User: I'd like to learn what makes an antibody better against one protein, an HPr domain-containing protein from Eubacteriales.
Its sequence is: MPEAVAEELCVKFRNIDEIQGFAKAVNQFDGDVDLKQGRITIDAKSLLGICSMNIEEEMELQVFNGDAEELKELIKKFLV
The starting Fv, heavy then light chain, is: VH: DVQLQESGPSLVKPSQTLSLTCSVTGDSVSSYQVSWIRKFPGNRLEYMGFVFPNGRTVYNPSLKSRISITRDTSKNQYYLDLNSVTTEDTATYYCANLLYDYWGQGTLVTVSA VL: DIVLTQSPATLSVTPGNSVSLSCRASQSVGNQLHWYQQKSHESPRLLIKYASQSVSGIPSRFSGSGSGTDFTLSINSVETEDFGMYFCQQDVTLPPTFGGGTKLEIK

Co-folded model of the target and the binder:
């Protein structure tokens, strides 16, 4: 059964402290999550992966398994 | 593909500043990012730091008082300065992309009187 | 800092035999654990990413397993070209840290 695709979830960051908080929150989620920006996709749980993106522009979260509403609640304060 | 090359002096005296350059070729994207990593005698690897495209830096706290990393995007070059070196800073210095799947060849820097 | 402890420090093996290398983290890193090989006079080379994911161009005899705090790199039927240093690295907290390494040498 395919996972339900929730509403578009987007993030962006001003600095490394926000990135660390986000990565810590996402790492609590028991599912696979990517961040997408244009043609670039990285593991949302990877601290260095997030840093390699253009962090001041929006990035879209893509949830491949697990409960998307659980993820949304974990990262609520980082959503754009 | 991307190629990374470290350059700079191989011998530095104690109390001086160690200055290295990382040159990035093969990728025309100006937003490319590199990290500096060093390997000590005895095979211990240590992350040193990187710089965001906007100039903000992320340093290993153990080096924060002595390290400066900067970039020149027009030349695709990244610069490492490590101040007030001691013999304990003798290591092979690498630059690598942020995800560590492309590494330079490394340059051995010896700190000796 | 998250400390990664690799064991054994040195592993002597006859080519053709299989080995397992251990990496233990001082606190959970989820699956954000990567493995590198470094041969003499070469730069590190990524072998396994995210604990168990294969990397293009890496022989299939290399595999990874584990999550949380205990991780294993397995080399099935070691070849002479595999001798060298092996490092694990975590990518969940700053600073990113590496293990102390395991030296794989000919018996």
């Amino acid at each position: 059964m395919p996972e339900a695709v929730a509403e578009e979830l987007c993030v962006k960051f001003r600095n490394i402290d926000e990135i660390q908080g986000f990565a810590k929150a996402v790492n609590q989620f028991d599912g696979d999550v990517d961040l997408k920006q244009g043609r670039i996709t990285i593991d949302a749980k990877s601290l260095l992966g997030i840093c390699s993106m253009n962090i001041e522009e929006e990035m879209e979260l893509q949830v491949f398994n697990g409960d998307a509403e659980e993820l949304k609640e974990l990262i609520k304060k980082f959503l754009v | 593909d991307v190629q990374l090359q470290e350059s700079g002096p191989s011998l530095v005296k104690p109390s001086q500043t160690l200055s290295l350059t990382c040159s990035v070729t093969g990728d025309s994207v100006s937003s490319y990012q590199v990290s500096w990593i060093r390997k000590f005698p005895g095979n211990r690897l240590e992350y040193m730091g990187f710089v965001f495209p906007n100039g903000r830096t992320v340093y290993n706290p153990s080096l924060k008082s002595r390290i400066s990393i900067t970039r020149d995007t027009s030349k695709n070059q990244y610069y490492l300065d490590l101040n007030s070196v001691t013999t304990e800073d003798t290591a092979t210095y690498y630059c690598a992309n942020l995800l560590y799947d492309y590494w330079g060849q490394g340059t051995l820097v010896t700190v000796s009187a | 800092d998250i400390v990664l402890t690799q064991s054994p420090a040195t592993l002597s093996v006859t080519p053709g035999n299989s080995v397992s290398l251990s990496c233990r983290a001082s606190q959970s890193v989820g699956n954000q654990l990567h493995w590198y090989q470094q041969k003499s006079h070469e730069s590190p080379r990524l072998l396994i990413k995210y604990a168990s994911q294969s990397v293009s161009g890496i022989p299939s005899r290399f595999s990874g397993s584990g999550s949380g705090t205990d991780f294993t790199l397995s080399i099935n039927s070691v070849e002479t070209e595999d001798f060298g240093m092996y490092f694990c690295q975590q990518d969940v907290t700053l600073p990113p840290t590496f293990g102390g390494g395991t030296k794989l040498e000919i018996k």
How does this design sit on the target?

Reply: Every structure and verdict here is computed, not measured, so experiments could disagree about binding, and whether any design really binds is unknown. Residues are numbered sequentially along each chain; H: and L: mark the antibody's chains, and everything else I call "target".

The modelled antibody covers two target helix stretches and the loops beside them. H:Phe50 and H:Phe52 lie against target Cys51, H:Phe52 also reaches target Ile55, and H:Leu98 covers target Cys51 and Ser52. H:Gln33 hydrogen-bonds to the backbone of target Cys51, and H:Asn54 to target Glu56. On the light chain, L:Leu94 fills a greasy spot between target Ile16, Gln20 and Leu47, while L:Asp91 hydrogen-bonds to target Ser46 and to the backbone of target Leu48.

User: H:Pro53, in the second heavy-chain loop, has no steady target contact. What about H:P53L?

Reply: Predicted binding is reduced, so the starting design stays the incumbent. H:Leu53 does gain a contact, with target Asn54, and H:Phe52 now reaches target Ile16, but L:Asp91 loses its contact with target Ser46. Perhaps a greasy side chain gains little beside a polar asparagine.

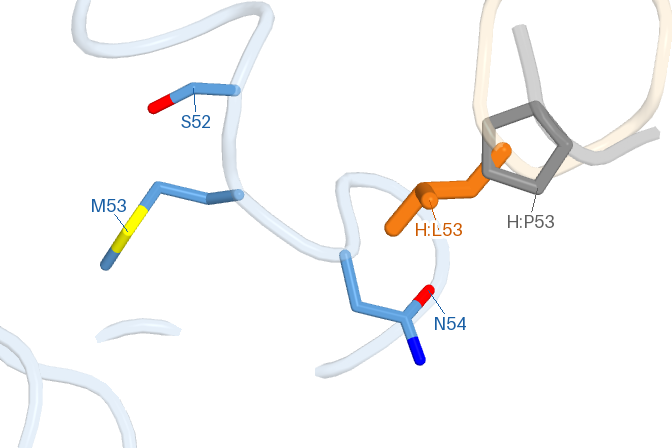
H:P53L beside target Ser52, Met53 and Asn54, with the old side chain gray, the new one orange and the target blue. In every panel, a dashed line is a polar contact in that particular model; some don't hold up in repeat predictions, and the text doesn't count them.

User: Next, four mutations together: H:F50W, H:L98Y, L:Q32N and L:D91T.

Reply: This mutant is predicted to bind far more weakly, and the incumbent stays. The model no longer settles on a way to dock it, so there are no new contacts to trust. At stake are the H:Phe50 and H:Leu98 contacts at target Cys51, L:Gln32's hydrogen bonds to target Asp43 and the Ser46 backbone, and L:Asp91's polar network. The loss can't be pinned on any one mutation.

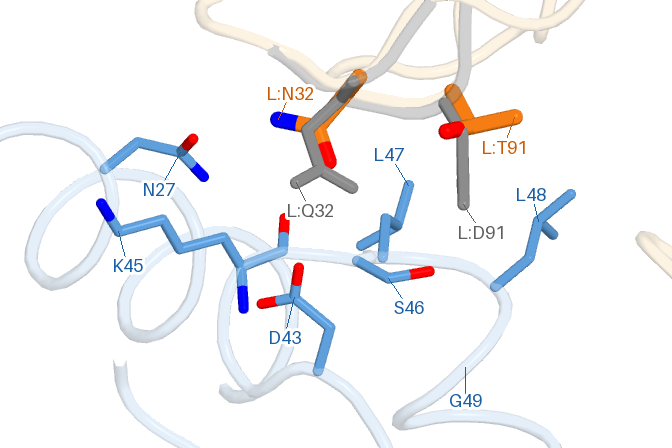
L:D91T and L:Q32N, laid onto the earlier design's pose, near target Asp43, Ser46 and Leu48.

User: And H:F50Y, H:F52I, L:Y50D and L:V92I, again as a set?

Reply: A large predicted loss; the incumbent is unchanged. Docking is again uncertain. Before the change, H:Phe50 and H:Phe52 cover target Cys51, L:Tyr50 rests on target Asp43, and L:Val92 meets target Asn27. L:Y50D puts a negative charge near the negative target Asp43, which may repel, but the set doesn't isolate that.

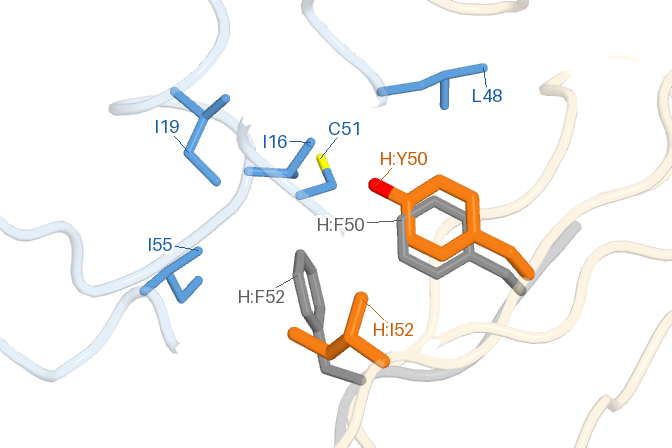
H:F52I and H:F50Y, laid onto the earlier design's pose, near target Ile16, Cys51 and Ile55.

User: What does L:D91L do alone? That residue sits in the third light-chain loop.

Reply: It is predicted to impair binding badly, so L:Asp91 remains. The aspartate's hydrogen bonds to target Ser46, Leu47 and Leu48 all go, leaving L:Leu91 touching only target Leu48. H:Arg56 forms a new salt bridge with target Glu56, yet H:Asn54 loses its hydrogen bond there. The likely reason is that leucine's side chain cannot hydrogen-bond.

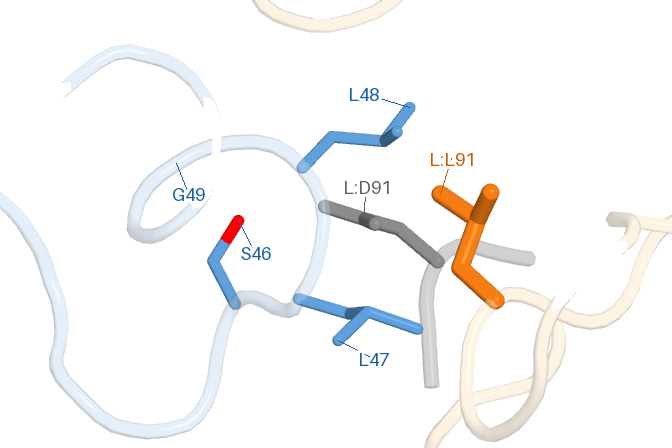
L:D91L beside target Ser46, Leu47, Leu48 and Gly49.

User: L:Gly30, in the first light-chain loop, makes no steady contact. How about L:G30Y?

Reply: Predicted binding is improved, and this mutant becomes the incumbent. L:Tyr30 now lies against target Asn27, on a helix. That comes at a price: L:Gln32 loses its hydrogen bond to target Asp43, and L:Asp91 loses its contacts with target Ser46. A plausible reading is that a broad aromatic ring covers surface that glycine, with no side chain, leaves bare.

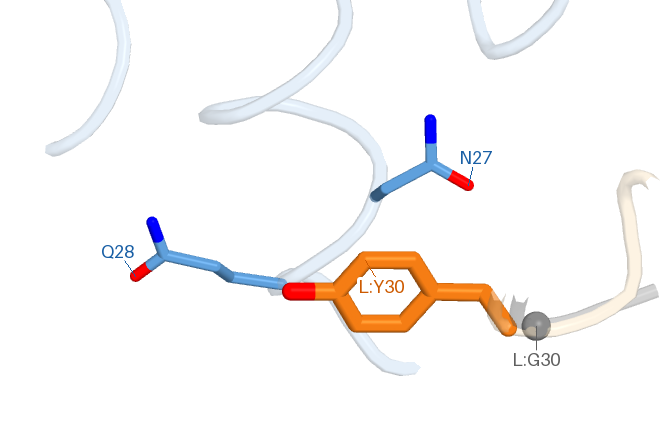
L:G30Y beside target Asn27 and Gln28.

User: On that incumbent, what of H:F52Y, H:R56K, H:L99F and L:Y30D together?

Reply: The mutant is predicted to bind far more weakly, and the incumbent stands. No dependable pose emerges. The residues replaced had been meeting target Cys51 and Ile55 (H:Phe52), the backbone of target Arg14 (H:Arg56), target Leu48 (H:Leu99) and target Asn27 (L:Tyr30). L:Y30D swaps a ring for a small charged group, a possible culprit among four.

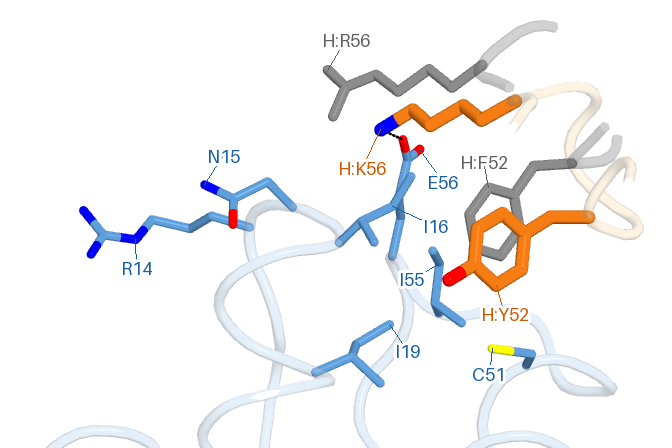
H:F52Y and H:R56K near target Arg14, Cys51, Ile55 and Glu56.

User: Then L:Y30V by itself?

Reply: Binding is predicted to be weaker, so L:Tyr30 is kept. L:Val30 only grazes target Asn27, where the tyrosine rests firmly. Valine is smaller and has no ring, which probably explains the thinner contact.

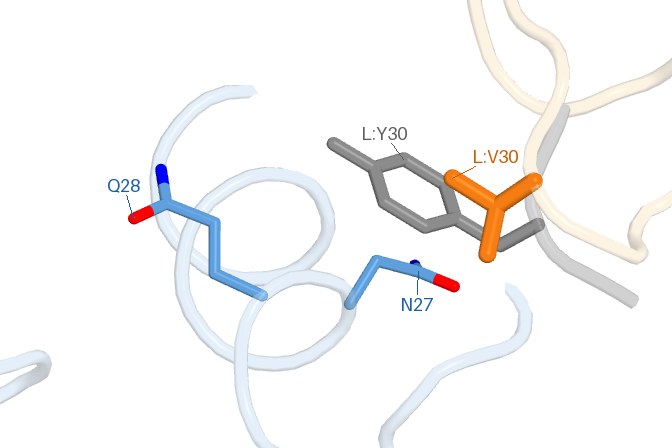
L:Y30V beside target Asn27 and Gln28.

User: Does H:P53L behave differently now that L:Tyr30 is in place?

Reply: This time predicted binding is essentially unchanged, and the incumbent keeps H:Pro53. H:Leu53 again touches target Asn54, and H:Leu98 additionally reaches target Leu48. The mutation reduced predicted binding in the starting design, so its effect depends on its surroundings; the contacts don't show why.

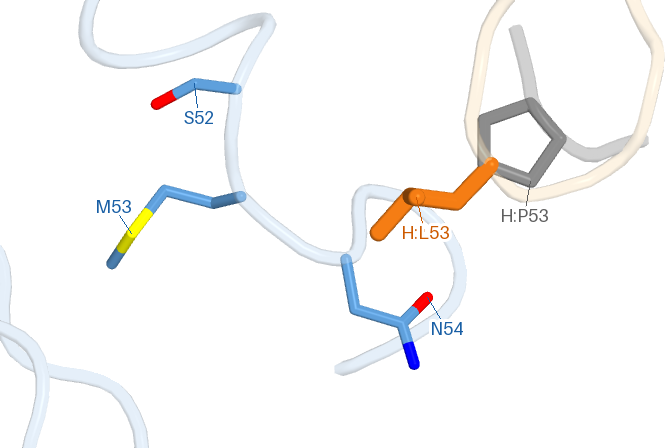
H:P53L in the L:Tyr30 background, beside target Ser52, Met53 and Asn54.

User: L:Val92, in the third light-chain loop, has only faint contact with target Lys24, Asn27 and Leu47. What about L:V92Y?

Reply: That is a predicted gain, and L:Tyr92 is carried forward. It now rests squarely on target Lys24 and Asn27, and neighbouring L:Thr93 gains a hydrogen bond to target Lys24. H:Tyr100 and L:Pro96 both lose contact with target Leu48, apparently an acceptable trade. Tyrosine's greater size probably lets it cover what valine can't.

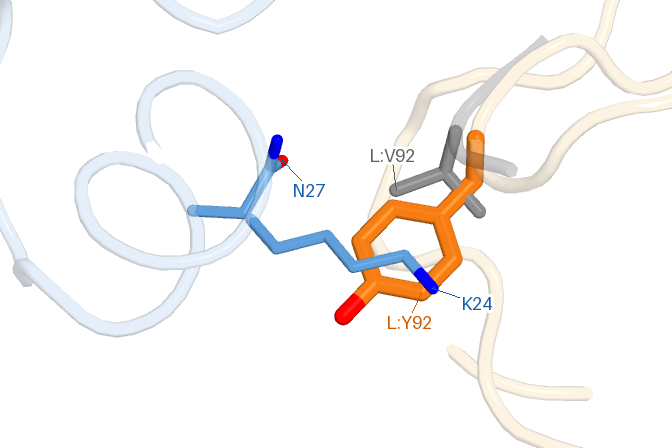
L:V92Y beside target Lys24 and Asn27.

User: Now a set: H:F52L, H:P53L, L:T93S and L:P96V.

Reply: The mutant is predicted to bind more tightly and becomes the incumbent, carrying all four mutations. H:Leu52 keeps target Cys51 but gives up Ile55, while H:Leu53 touches target Asn54. L:Ser93 hydrogen-bonds to target Gln20 as well as Lys24. L:Val96, like the proline before it, has only slight contact with target Leu48, which H:Phe50 now reaches. The credit belongs to the set; nothing here separates its members.

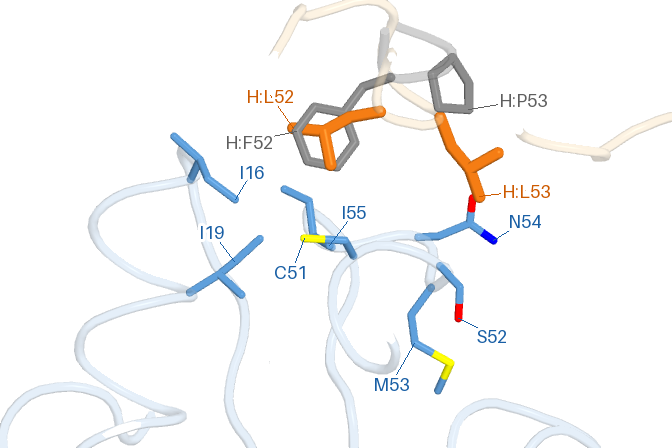
H:F52L and H:P53L near target Cys51, Asn54 and Ile55.

User: What if H:Leu52 changes shape but not size, as H:L52I?

Reply: No real change in predicted binding, so H:Leu52 stays. H:Ile52 trades target Cys51 for target Ile55. Around it, H:Gln33 swaps its hydrogen bond to the Cys51 backbone for contact with target Ser52, H:Phe50 lets go of target Cys51, and L:Leu94 of target Ile16, while H:Leu98 gains target Leu48. The two side chains are equally greasy, which may be why the result is level.

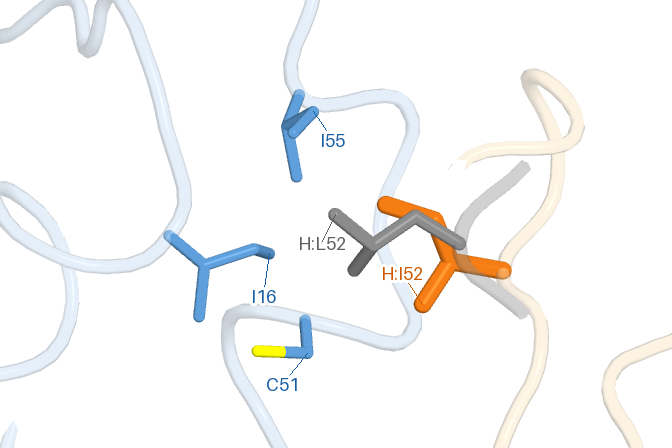
H:L52I beside target Ile16, Cys51 and Ile55.

User: And H:F50K, H:N54L, L:Y30F and L:L94D in one mutant?

Reply: Predicted binding is reduced drastically; the incumbent holds. The pose becomes unreliable once more. H:Phe50 had covered target Leu48 and Cys51, H:Asn54 had hydrogen-bonded to target Glu56, L:Tyr30 had met target Asn27, and L:Leu94 had sat among target Ile16, Gln20 and Leu47. Two mutations place charges where greasy side chains had been, a reasonable suspicion but not an isolated cause.

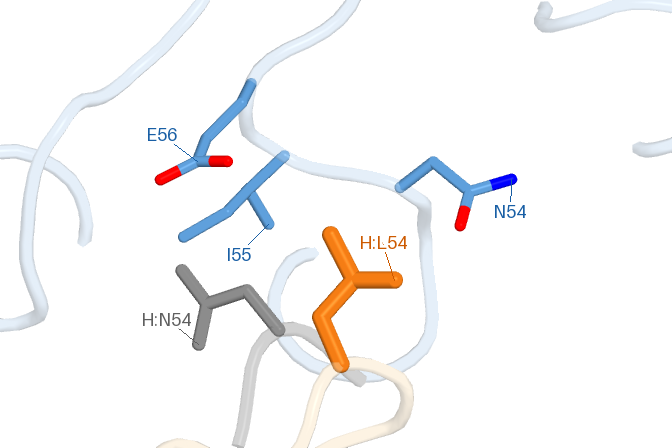
H:N54L, laid onto the earlier design's pose, beside target Asn54, Ile55 and Glu56.

User: H:Leu99, in the third heavy-chain loop, leans on target Leu48. Could it be polar, as in H:L99Q?

Reply: It could, with predicted binding about the same, though the incumbent keeps leucine. H:Gln99 replaces the greasy contact with a side-chain hydrogen bond to the backbone of target Leu48. One kind of contact seems to make up for the other.

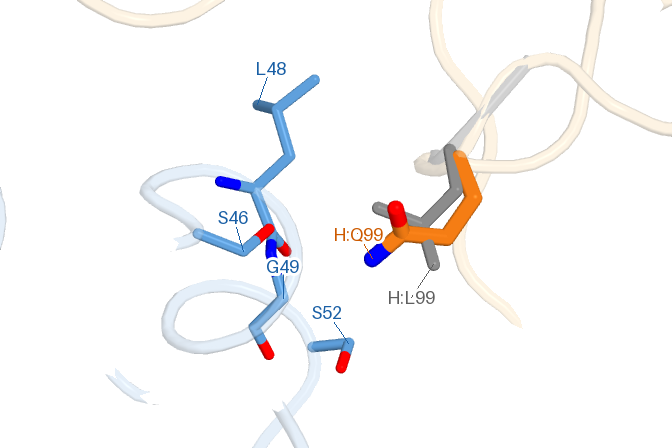
H:L99Q near target Ser46, Leu48, Gly49 and Ser52.

User: Try H:Q33N, H:L99V, L:Y30W and L:L94F together.

Reply: The combination is predicted to bind more weakly, so it is not adopted. Yet several contacts grow: L:Trp30 adds target Gln28, L:Phe94 adds target Leu48 and Cys51, and H:Val99 adds target Gly49. Against that, H:Asn33 touches target Ser52 but loses the hydrogen bond to the Cys51 backbone, H:Leu98 leaves target Cys51 and Ser52 for Leu48, and L:Ser93 loses target Gln20. The lost polar contacts may matter, but the mutations aren't separated.

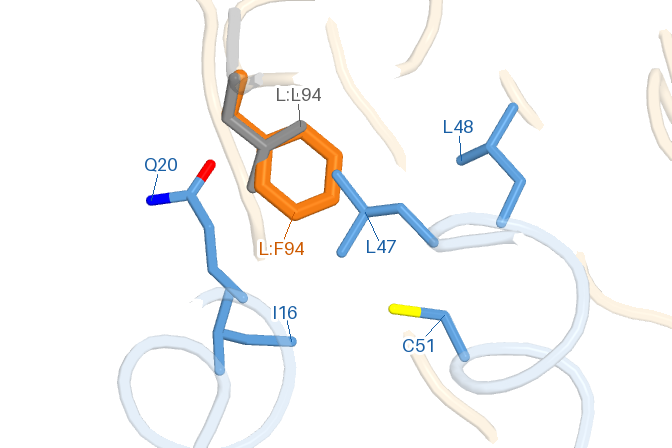
L:L94F among target Ile16, Gln20, Leu47, Leu48 and Cys51.

User: Another four: H:Q33F, H:V58L, L:Y50V and L:L94M.

Reply: This one also shows a predicted loss, and the incumbent remains. H:Phe33 meets target Ser52 without the former hydrogen bond to the Cys51 backbone. L:Val50 loses the tyrosine's contact and hydrogen bond with target Ser46. L:Met94 drops target Ile16 and its backbone hydrogen bond to target Gln20. H:Leu58 still rests on target Ile16, as the valine did, so that swap looks less suspect, though it isn't tested alone.

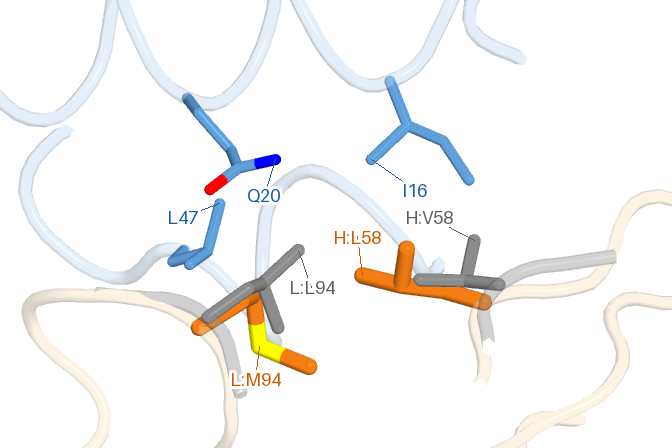
L:L94M and H:V58L near target Ile16, Gln20 and Leu47.

User: What about H:L53Y, H:N54Q, H:L98R and L:Y30V?

Reply: It is predicted to impair binding severely, and the incumbent stays put. H:Tyr53 adds contact with target Met53, but H:Gln54 moves its hydrogen bond from target Glu56 to target Asn54. H:Arg98 has only glancing contacts where H:Leu98 covered target Cys51 and Ser52, and H:Gln33 loses its hydrogen bond. L:Val30 again only skims target Asn27. That mutation weakens predicted binding alone in an earlier background; the charged arginine may add to the damage.

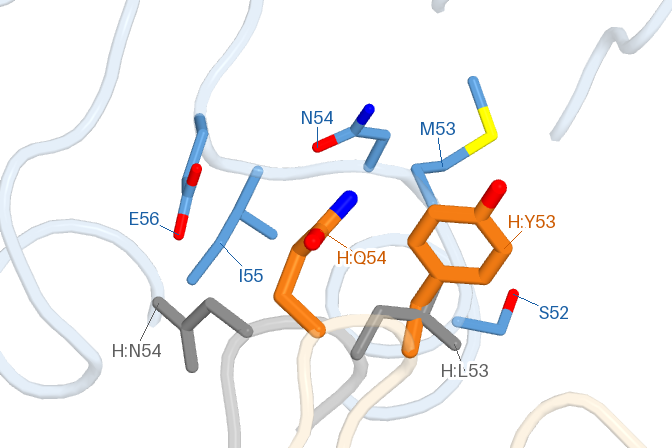
H:L53Y and H:N54Q near target Met53, Asn54 and Glu56.

User: Last, L:Tyr50 hydrogen-bonds to target Ser46. What does L:Y50F do?

Reply: Predicted binding is unchanged, near enough, and the incumbent keeps its tyrosine. L:Phe50 still rests on target Ser46 but has no hydroxyl, so the hydrogen bond goes. That bond probably contributes little here.

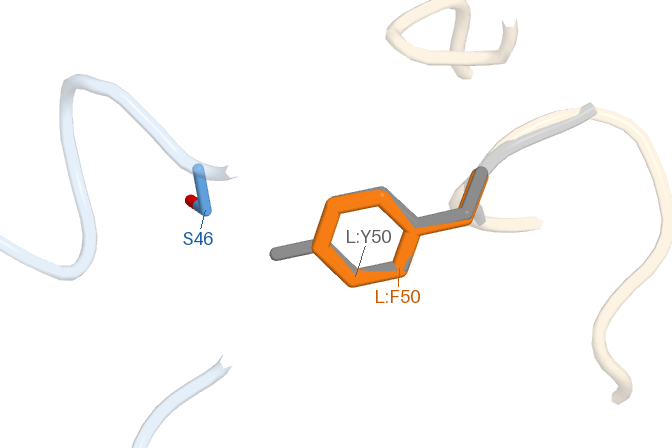
L:Y50F beside target Ser46.

User: So which design comes out best overall?

Reply: The best is the incumbent carrying L:G30Y, L:V92Y, H:F52L, H:P53L, L:T93S and L:P96V. It is predicted to bind far more tightly than the starting design, with a confidently modelled interface.
Its sequence is: VH: DVQLQESGPSLVKPSQTLSLTCSVTGDSVSSYQVSWIRKFPGNRLEYMGFVLLNGRTVYNPSLKSRISITRDTSKNQYYLDLNSVTTEDTATYYCANLLYDYWGQGTLVTVSA VL: DIVLTQSPATLSVTPGNSVSLSCRASQSVYNQLHWYQQKSHESPRLLIKYASQSVSGIPSRFSGSGSGTDFTLSINSVETEDFGMYFCQQDYSLPVTFGGGTKLEIK

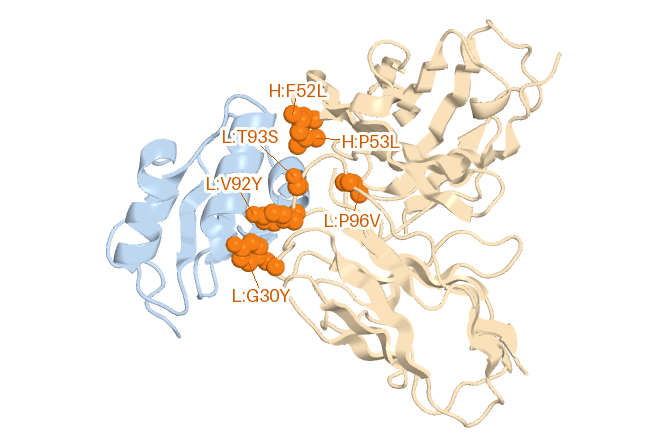
The whole final complex, target pale blue and antibody pale orange, with the side chains that differ from the start as orange spheres.

User: What does this target want from a binder?

Reply: The predictions favor broad aromatic side chains facing the helix around target Lys24 and Asn27. Tyrosine at L:30 beats both glycine and valine, and tyrosine at L:92 beats valine. Beside them, a small hydroxyl residue at L:93 can hydrogen-bond to target Lys24.

Around target Cys51 and Leu48 they favor greasy side chains: phenylalanine at H:50 and leucine at H:98, whose replacements all appear in losing sets. H:52 accepts leucine or isoleucine equally. L:Leu94 suits the pocket of target Ile16, Gln20 and Leu47; phenylalanine, methionine and aspartate there occur only in losing sets.

Polar partners count too. L:Asp91 is the clearest, since leucine alone costs a great deal, although in the final model its main contact is with target Leu48, so the reason is less certain. H:Asn54 pairs with target Glu56. H:Gln33 bonds to the Cys51 backbone, but the H:L52I mutant loses that bond at no predicted cost.

Some positions are forgiving: H:99 takes leucine or glutamine, and L:50 tyrosine or phenylalanine. H:53 depends on its surroundings.

What to avoid is shrinking the L:30 ring or removing L:Asp91. Be wary, too, of putting charges at H:50, H:98 or L:94: each appears only in a mutant with a large predicted loss, though never alone.